# Fitting a nanobody to a Chloroflexota metal-binding protein

The surface this nanobody covers combines a short helix, rich in glutamine and bearing a tryptophan, with nearby strands and loops that offer arginine and proline side chains. It belongs to a metal-binding protein from Chloroflexota, and the sequence used may be a single domain. All structures here are models, and every effect on binding is an estimate that no experiment has tested.

Target sequence: MRLGRKVSLGILGILFLIGCQGSSPSAQQGSPLAKEVVTVYRTPRCGCCGEYIRYLRDHDVAVHVIEQDDLTPLKQQWGIPESMRSCHTSRVGPYVVEGHVPLEAIARLLKERPNARGIALPGMPPGSPGMGGSRAGPLTIYLLTADGQARPWMEW

Starting nanobody: DVQLQESGGGSVQAGGSLTLSCTASGLTSGYYDMGWYRQAPGKERELIATILYDGIPLYKDSVQGRFIITRDNTGDNTKSTVTLQMNRLKPEDTAVYYCNTLNVLTVRQTWGQGTRVTVSS

Predicted complex (target, then binder):
């Protein structure tokens, strides 16, 4: 039997993939994401939804996927303002995560645990996780307040 | 199919309180949000309070601090009862209140028949 099992090589493989995402948090040991399952609600033929799920899984985040043709009732009931909406919606612990939110923002959310509904990155900005292209500048991530409003919370 | 049984409506003077109740049966999992929408004459139906499947409440701003939504914790995933305690009622709270369930696994809703609440000045 060989010493130094392939399980370690699997983790090393993820480290090589981090080359482009070197500053991005992951679900590795000690991360607040290590204890969480991200539930992603998407429509069936949404390509950028699939790429966001891949982004999460590439960082060892546990993902549960729910497909439905119309997410509007869910977004409405979860208090996501129309101006904040994107192609998909996620749930992480007690929080809503709307859109192509980078793992840095989710990690901060889980660390700080604000008294809020969750966070949002509206639309599908170029260069956001799961989207092609490059960011033209910082992206504003909004806090979704308990009363159904949104305000700037983080720049990424 | 989900069945909803609503109770608790009626008439009250401004400043009074009412409690609405809604029991959902025929649930297939623990993954249902439940709550109330209301509709005043000539207005759109609006979400006023919901309690998510994991127990987190959400309130419309105009009822925050006056209305309290709670869900029983029976451990039986085929039934759930939610209550809406409505305090410091105002004439503008007059509406038909509709219990709602949302299956978060299928994104399907079920609606109650509606319960009339009248608040007199």
């Amino acid at each position: 039997m060989r010493l130094g099992r392939k399980v370690s090589l699997g983790i090393l493989g993820i480290l090589f993939l981090i080359g482009c995402q070197g500053s991005s948090p992951s679900a590795q040991q000690g991360s607040p994401l290590a204890k969480e399952v991200v539930t992603v609600y998407r429509t069936p033929r949404c390509g950028c939804c699939g790429e966001y799920i891949r982004y999460l899984r590439d960082h060892d985040v546990a993902v549960h996927v729910i497909e439905q043709d119309d997410l509007t009732p869910l977004k409405q009931q979860w208090g996501i303002p129309e101006s904040m909406r994107s192609c998909h919606t996620s749930r992480v612990g007690p929080y809503v995560v709307e859109g192509h939110v980078p793992l840095e923002a989710i990690a901060r959310l889980l660390k700080e645990r604000p008294n809020a509904r969750g966070i949002a990155l509206p639309g599908m900005p170029p260069g956001s996780p799961g989207m092609g292209g490059s960011r033209a500048g910082p992206l504003t991530i909004y806090l979704l307040t308990a009363d159904g409003q949104a305000r700037p919370w983080m720049e990424w | 199919d989900v069945q909803l049984q609503e109770s608790g409506g009626g008439s009250v003077q401004a400043g009074g309180s009412l409690t609405l109740s809604c029991t959902a049966s025929g649930l297939t999992s623990g993954y249902y949000d439940m709550g109330w929408y209301r509709q005043a004459p000539g207005k759109e139906r609006e979400l006023i309070a919901t309690i998510l499947y994991d127990g987190i409440p959400l309130y419309k701003d105009s009822v925050q601090g006056r209305f309290i939504i709670t869900r029983d914790n029976t451990g039986d995933n085929t039934k759930s009862t939610v209550t809406l305690q409505m305090n410091r009622l105002k004439p503008e709270d007059t509406a038909v209140y509709y219990c709602n369930t949302l299956n978060v696994l299928t994104v399907r809703q079920t609606w109650g028949q509606g319960t009339r609440v009248t608040v007199s000045s």

Residues are numbered sequentially along each chain, not by an antibody scheme. At the outset, the binder's CDR1 and framework meet the target helix at W78 and Q77. CDR2 reaches target W78, R91, P94 and R117, while CDR3 lies against Q68, P73, L74 and Q77. Each candidate is built from the current lead and compared with it.

## V104F

What follows when V104 in the binder's CDR3 becomes phenylalanine?

The swap is predicted to stabilize the complex. The valine rests on target L74, whereas F104 lies against R91 and forms a backbone hydrogen bond to Y41. A flat ring suits the long arginine side chain, which may explain the gain. The pose also shifts: binder T50 and L52 reach target R117, while the salt bridge from binder D54 to R91 and the hydrogen bond from binder Y37 to Q77 disappear. So does a close approach of like charges, binder D61 and target D147. This candidate becomes the current lead.

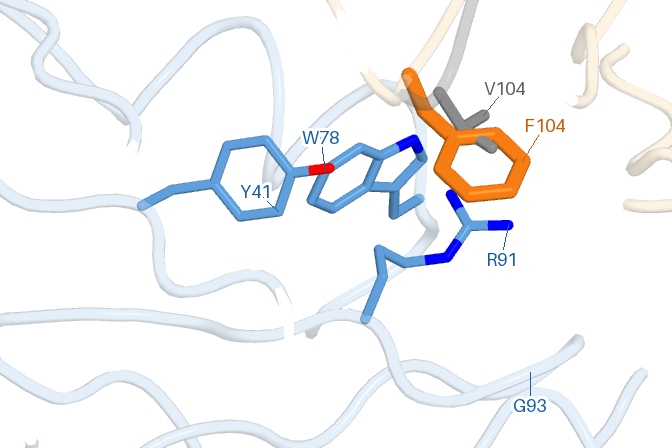
V104F beside target Y41, W78, R91 and G93, with the old binder laid onto the new pose, the old side chain gray, the new one orange and target residues blue. Only one of the repeated predictions is pictured each time, with dashes for its possible hydrogen bonds; some don't hold up in repeat predictions, and the text doesn't count them.

## G30D+Y53I

How does the binder fare with aspartate at 30 in CDR1 and isoleucine at 53 in CDR2?

It comes out ahead in the prediction, and both swaps are kept. Neither original residue holds a steady contact with the target. D30 has none either, and I53 only grazes target P94. Elsewhere, binder T50 gains a hydrogen bond to the backbone of target Q77, and binder I56 settles against R117. The benefit may come indirectly through loop shape, and it cannot be assigned to either swap.

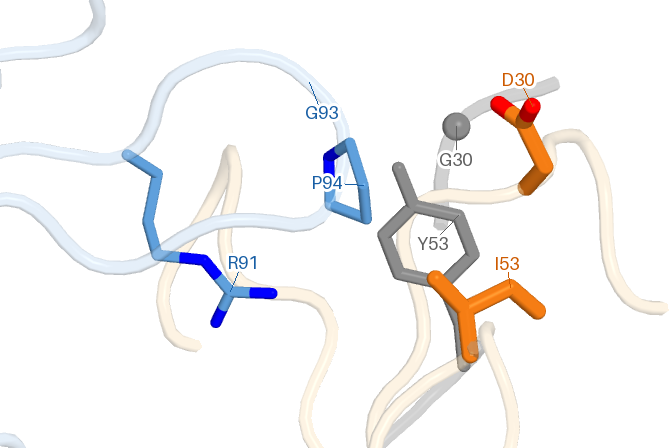
G30D+Y53I, shown with target R91, G93 and P94.

## F104W+T106V

What does the calculation make of tryptophan at 104 and valine at 106, both in CDR3?

The pair is disfavored, so the current lead stands. W104 keeps the backbone bond to target Y41 and the contact with R91, but touches T39 in place of W78, which F104 reaches in the current lead. Position 106 merely brushes target I66 either way. Binder P57 also loses its backbone bond to R117. The larger ring may fit less neatly, though the two swaps cannot be separated.

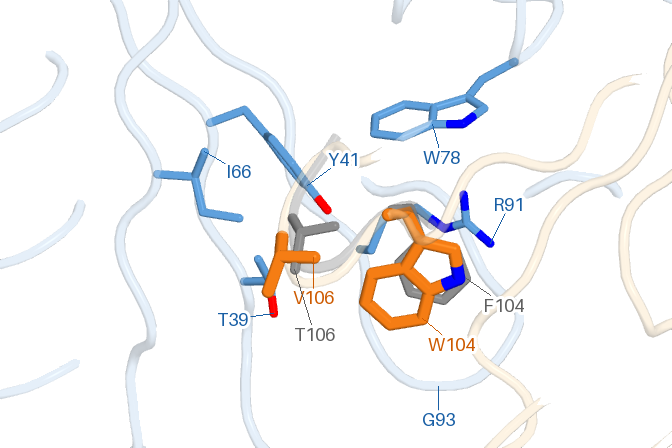
F104W+T106V, shown with target T39, Y41, I66, W78, R91 and G93.

## D33H

What happens if histidine replaces D33 in CDR1?

The swap is predicted to be severely damaging and is dropped. In the current lead, D33 forms a hydrogen bond to target W78 and a salt bridge with R91. With histidine, the model finds no reliable placement for the binder, so there are no new contacts to read. A bulkier, largely neutral ring is presumably a poor substitute for a compact carboxylate facing an arginine.

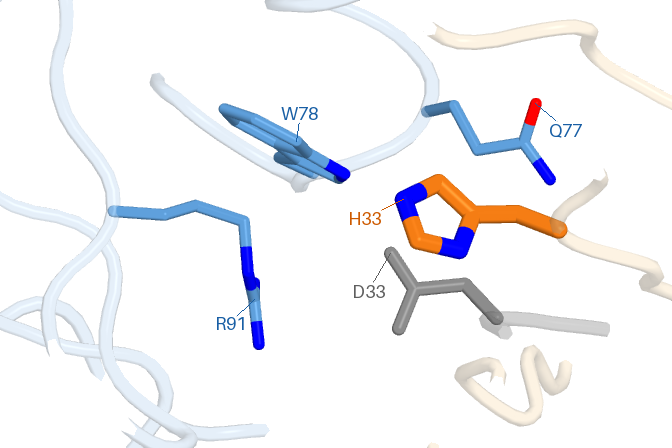
The D33H swap, with target Q77, W78 and R91.

## F104V

How does valine at 104 perform now that D30 and I53 are present?

It comes out far behind in the prediction, and F104 stays. V104 preserves the backbone bond to target Y41 and still touches W78, but no longer reaches R91. The main-chain bond thus seems insufficient by itself, and the ring's coverage of the arginine probably matters.

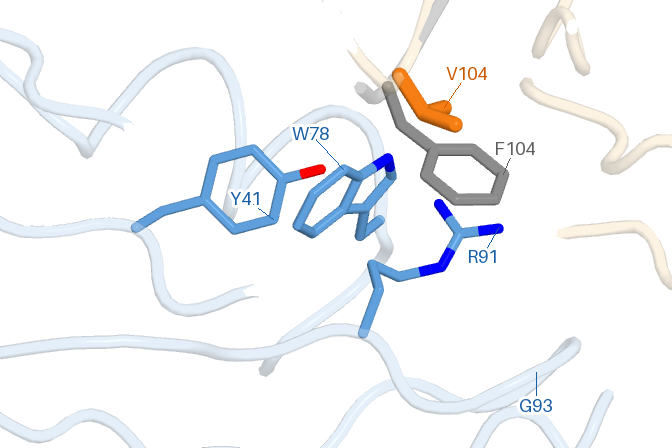
The F104V swap, with target Y41, W78, R91 and G93.

## P57L

What is the effect of exchanging P57 in CDR2 for leucine?

The calculation strongly disfavors it, and proline is retained. P57 makes a backbone hydrogen bond to target R117, while the leucine candidate yields no trustworthy pose. Leucine has the same backbone carbonyl, so the likely difference is proline's rigidity, which may hold this segment in position.

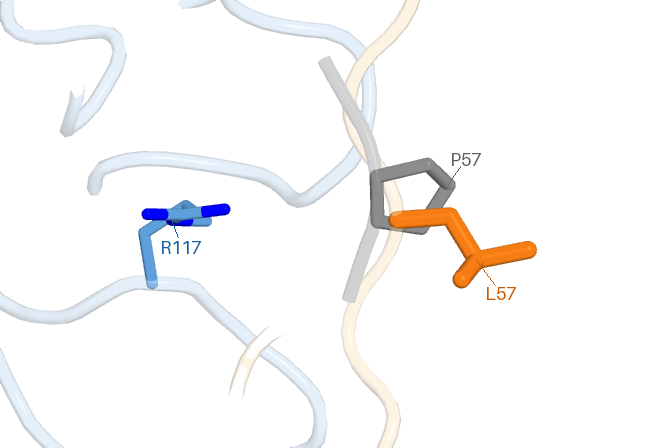
The P57L swap, with target R117.

## L52F+L105I

Where does a candidate with phenylalanine at 52 in CDR2 and isoleucine at 105 in CDR3 land?

These swaps are together predicted to be advantageous, and both enter the current lead. L52 leans on target R117, while F52 spreads across W78, R91, V96 and R117. I105 keeps leucine's contact with target T39 and adds H64. Binder T50 loses its hold on Q77, and binder L102 leaves L74. Filling the space among aromatic, aliphatic and arginine side chains plausibly outweighs those losses, but either swap could contribute.

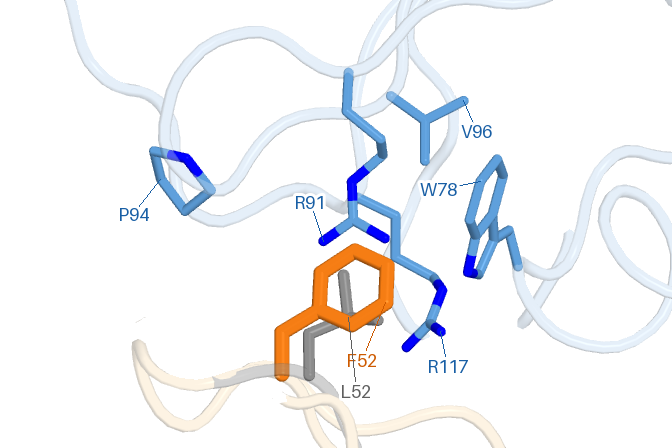
L52F from this pair, with target W78, R91, P94, V96 and R117.

## D33S

What does serine, a small polar residue, do at position 33?

It is predicted to destabilize the complex greatly, so D33 remains. S33 bonds to target Q77 but gives up both the hydrogen bond to W78 and the salt bridge with R91. Binder F52 also slips off R91 and V96. Together with the histidine result, this suggests that the site needs a negative charge and that polarity alone is too little.

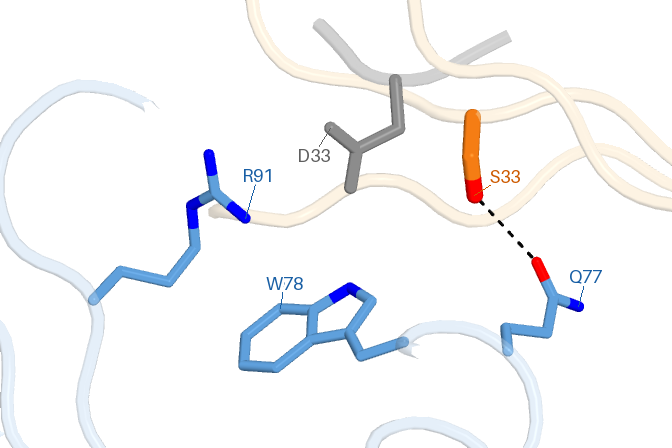
The D33S swap, with target Q77, W78 and R91.

## F52L+I105E

How does the prediction respond to leucine at 52 combined with glutamate at 105?

The combination is predicted to be very harmful and is set aside. Where F52 presses against target W78, R91, V96 and R117, L52 only skims that area. E105 trades isoleucine's packing on target T39 and H64 for faint contact with Y41, H64 and I66. Both patches loosen, and the new charge finds no salt-bridge partner, so either swap may be responsible.

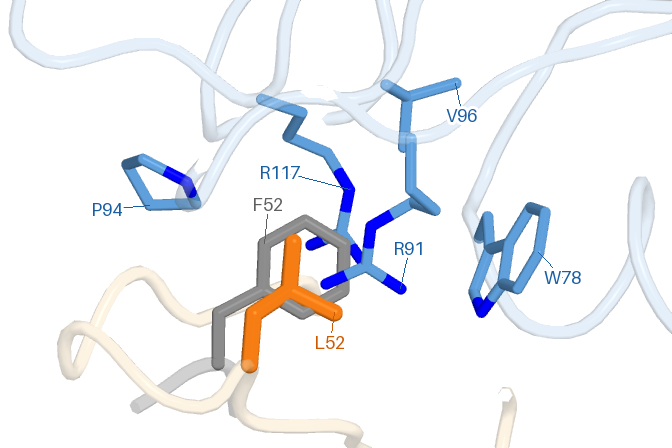
F52L from this pair, with target W78, R91, P94, V96 and R117.

## D54E

What comes of lengthening D54 in CDR2 to glutamate?

This candidate falls far behind in the prediction, and D54 is kept. Aspartate sits against target P94, which glutamate hardly reaches. Binder T50 and P57 lose their hydrogen bonds to R117, and binder I105 leaves T39. Since the charge is unchanged, the cause is probably geometric, with the shorter side chain better suited to the loop.

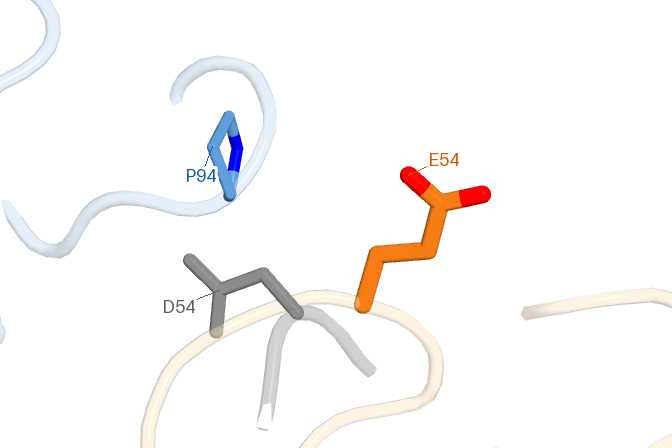
The D54E swap, with target P94.

## F104V+I105P

What if neighboring CDR3 positions 104 and 105 become valine and proline?

The calculation heavily disfavors the pair, and neither is adopted. In the current lead, F104 engages target Y41, W78 and R91, and I105 covers T39 and H64. The altered binder cannot be placed with confidence. Valine alone was already predicted to be costly, so proline's share is unknown, although it could distort the backbone beside the Y41 bond.

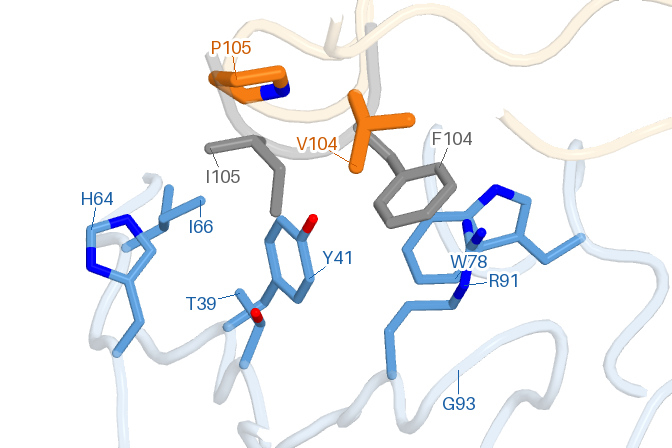
F104V+I105P, shown with target T39, Y41, H64, I66, W78, R91 and G93.

## I53R

How does arginine compare with isoleucine at 53 in CDR2?

It is predicted to be highly damaging, leaving the current lead unchanged. The light touch of I53 on target P94 vanishes, R53 finds no lasting partner, and binder P57 loses its bond to R117. These changes only partly explain so large an effect. A positive charge may be unwelcome on a loop that faces target R91 and R117.

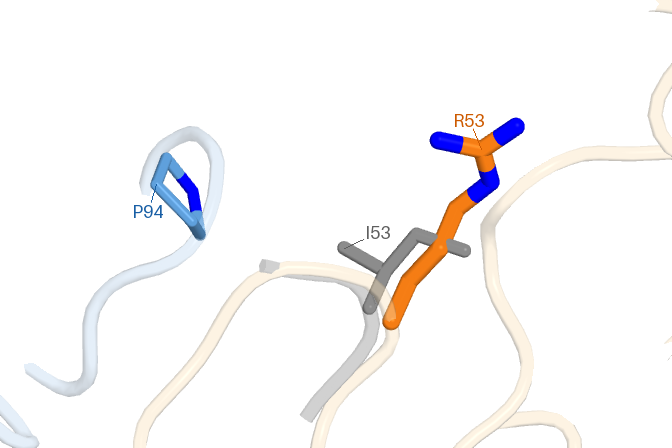
The I53R swap, with target P94.

## L58N

What results from putting asparagine in place of L58 in CDR2?

The swap is predicted to be helpful, and this candidate becomes the current lead. N58 keeps leucine's contacts with target G79 and R117 and adds hydrogen bonds to the backbone of Q76 and Q77. Exposed carbonyls at the end of a helix are natural partners for an amide, and leucine cannot satisfy them. Binder T50 shifts its hydrogen bond from R117 to the Q77 backbone, while binder I56 loses its backbone bond to R117.

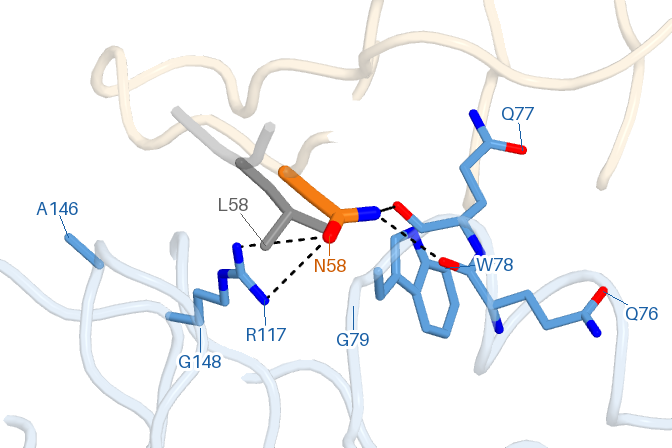
The L58N swap, with target Q76, Q77, W78, G79, R117, A146 and G148.

## N58A

And how does alanine do at the same position?

It comes out behind in the prediction, so N58 stays. A58 still touches target R117 but loses G79 and the bonds to the Q76 and Q77 backbone. New hydrogen bonds from binder T50 to R117 and binder N100 to Q77 apparently do not compensate. With both leucine and alanine trailing, asparagine's advantage seems to lie in its amide.

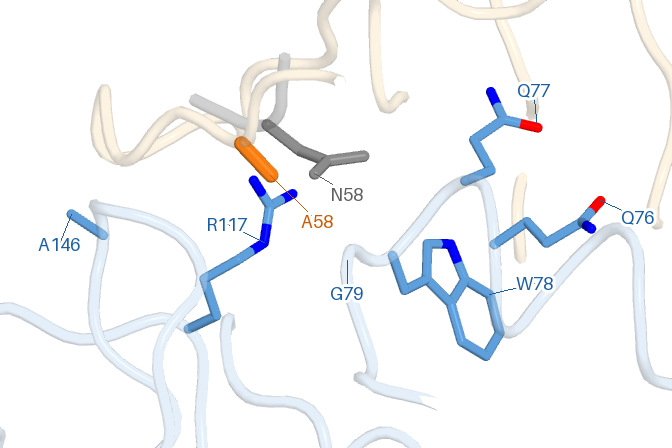
The N58A swap, with target Q76, Q77, W78, G79, R117 and A146.

## F104Q

What is the outcome with glutamine at 104 in CDR3?

It is predicted to destabilize the complex sharply, and F104 is retained. Q104 keeps both the backbone bond to target Y41 and the packing against R91, so the contacts do not explain the drop. One possibility is that a flexible polar chain covers the arginine less effectively than a rigid aromatic face.

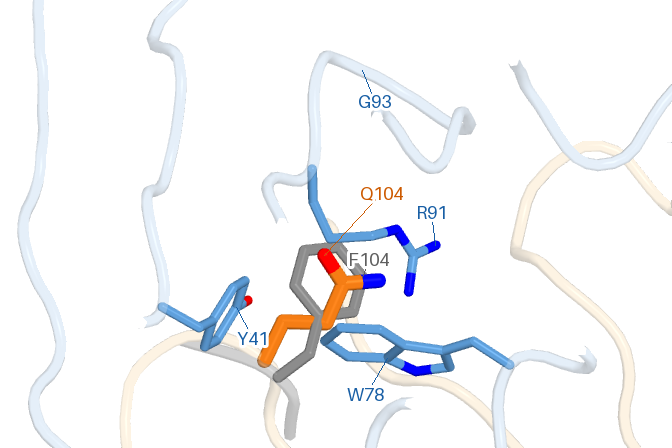
The F104Q swap, with target Y41, W78, R91 and G93.

## The resulting design

The best design overall carries G30D+L52F+Y53I+L58N+V104F+L105I. It comes out far ahead of the starting nanobody in the prediction, with a confidently modeled interface.

Final nanobody: DVQLQESGGGSVQAGGSLTLSCTASGLTSDYYDMGWYRQAPGKERELIATIFIDGIPNYKDSVQGRFIITRDNTGDNTKSTVTLQMNRLKPEDTAVYYCNTLNFITVRQTWGQGTRVTVSS

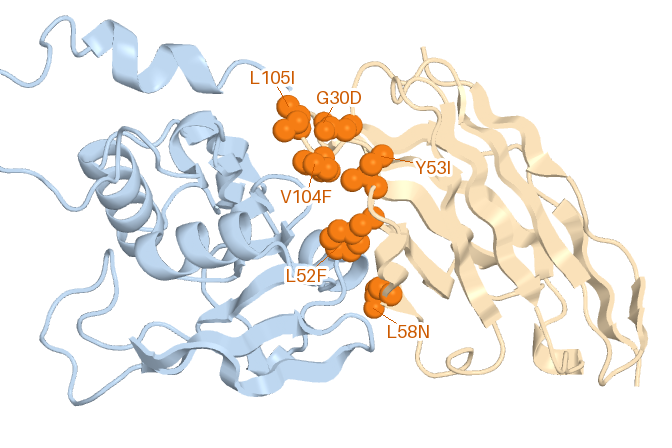
The whole final complex, with the target pale blue, the binder pale orange and side chains that differ from the start as orange spheres.

## What this target wants

The predictions favor a binder that surrounds target W78 and R91. Aspartate at binder position 33 bonds to both, phenylalanine at 104 covers R91 while its backbone bonds to Y41, and phenylalanine at 52 spans W78, R91 and V96. Support for F52 and its companion I105 comes only from paired swaps.

Along the target helix, the calculation prefers an amide at binder position 58 for the Q76 and Q77 backbone, with binder Y37, L47, T50 and L102 gathered around Q77. In CDR2 it favors the short aspartate at 54 and proline at 57, whose backbone meets target R117.

The predictions argue against removing the charge at 33, putting valine or glutamine at 104, adding arginine at 53, lengthening 54, replacing the proline at 57 with leucine, or giving up the amide at 58. Tryptophan at 104 and glutamate or proline at 105 are also suspect, though each appears only alongside another swap.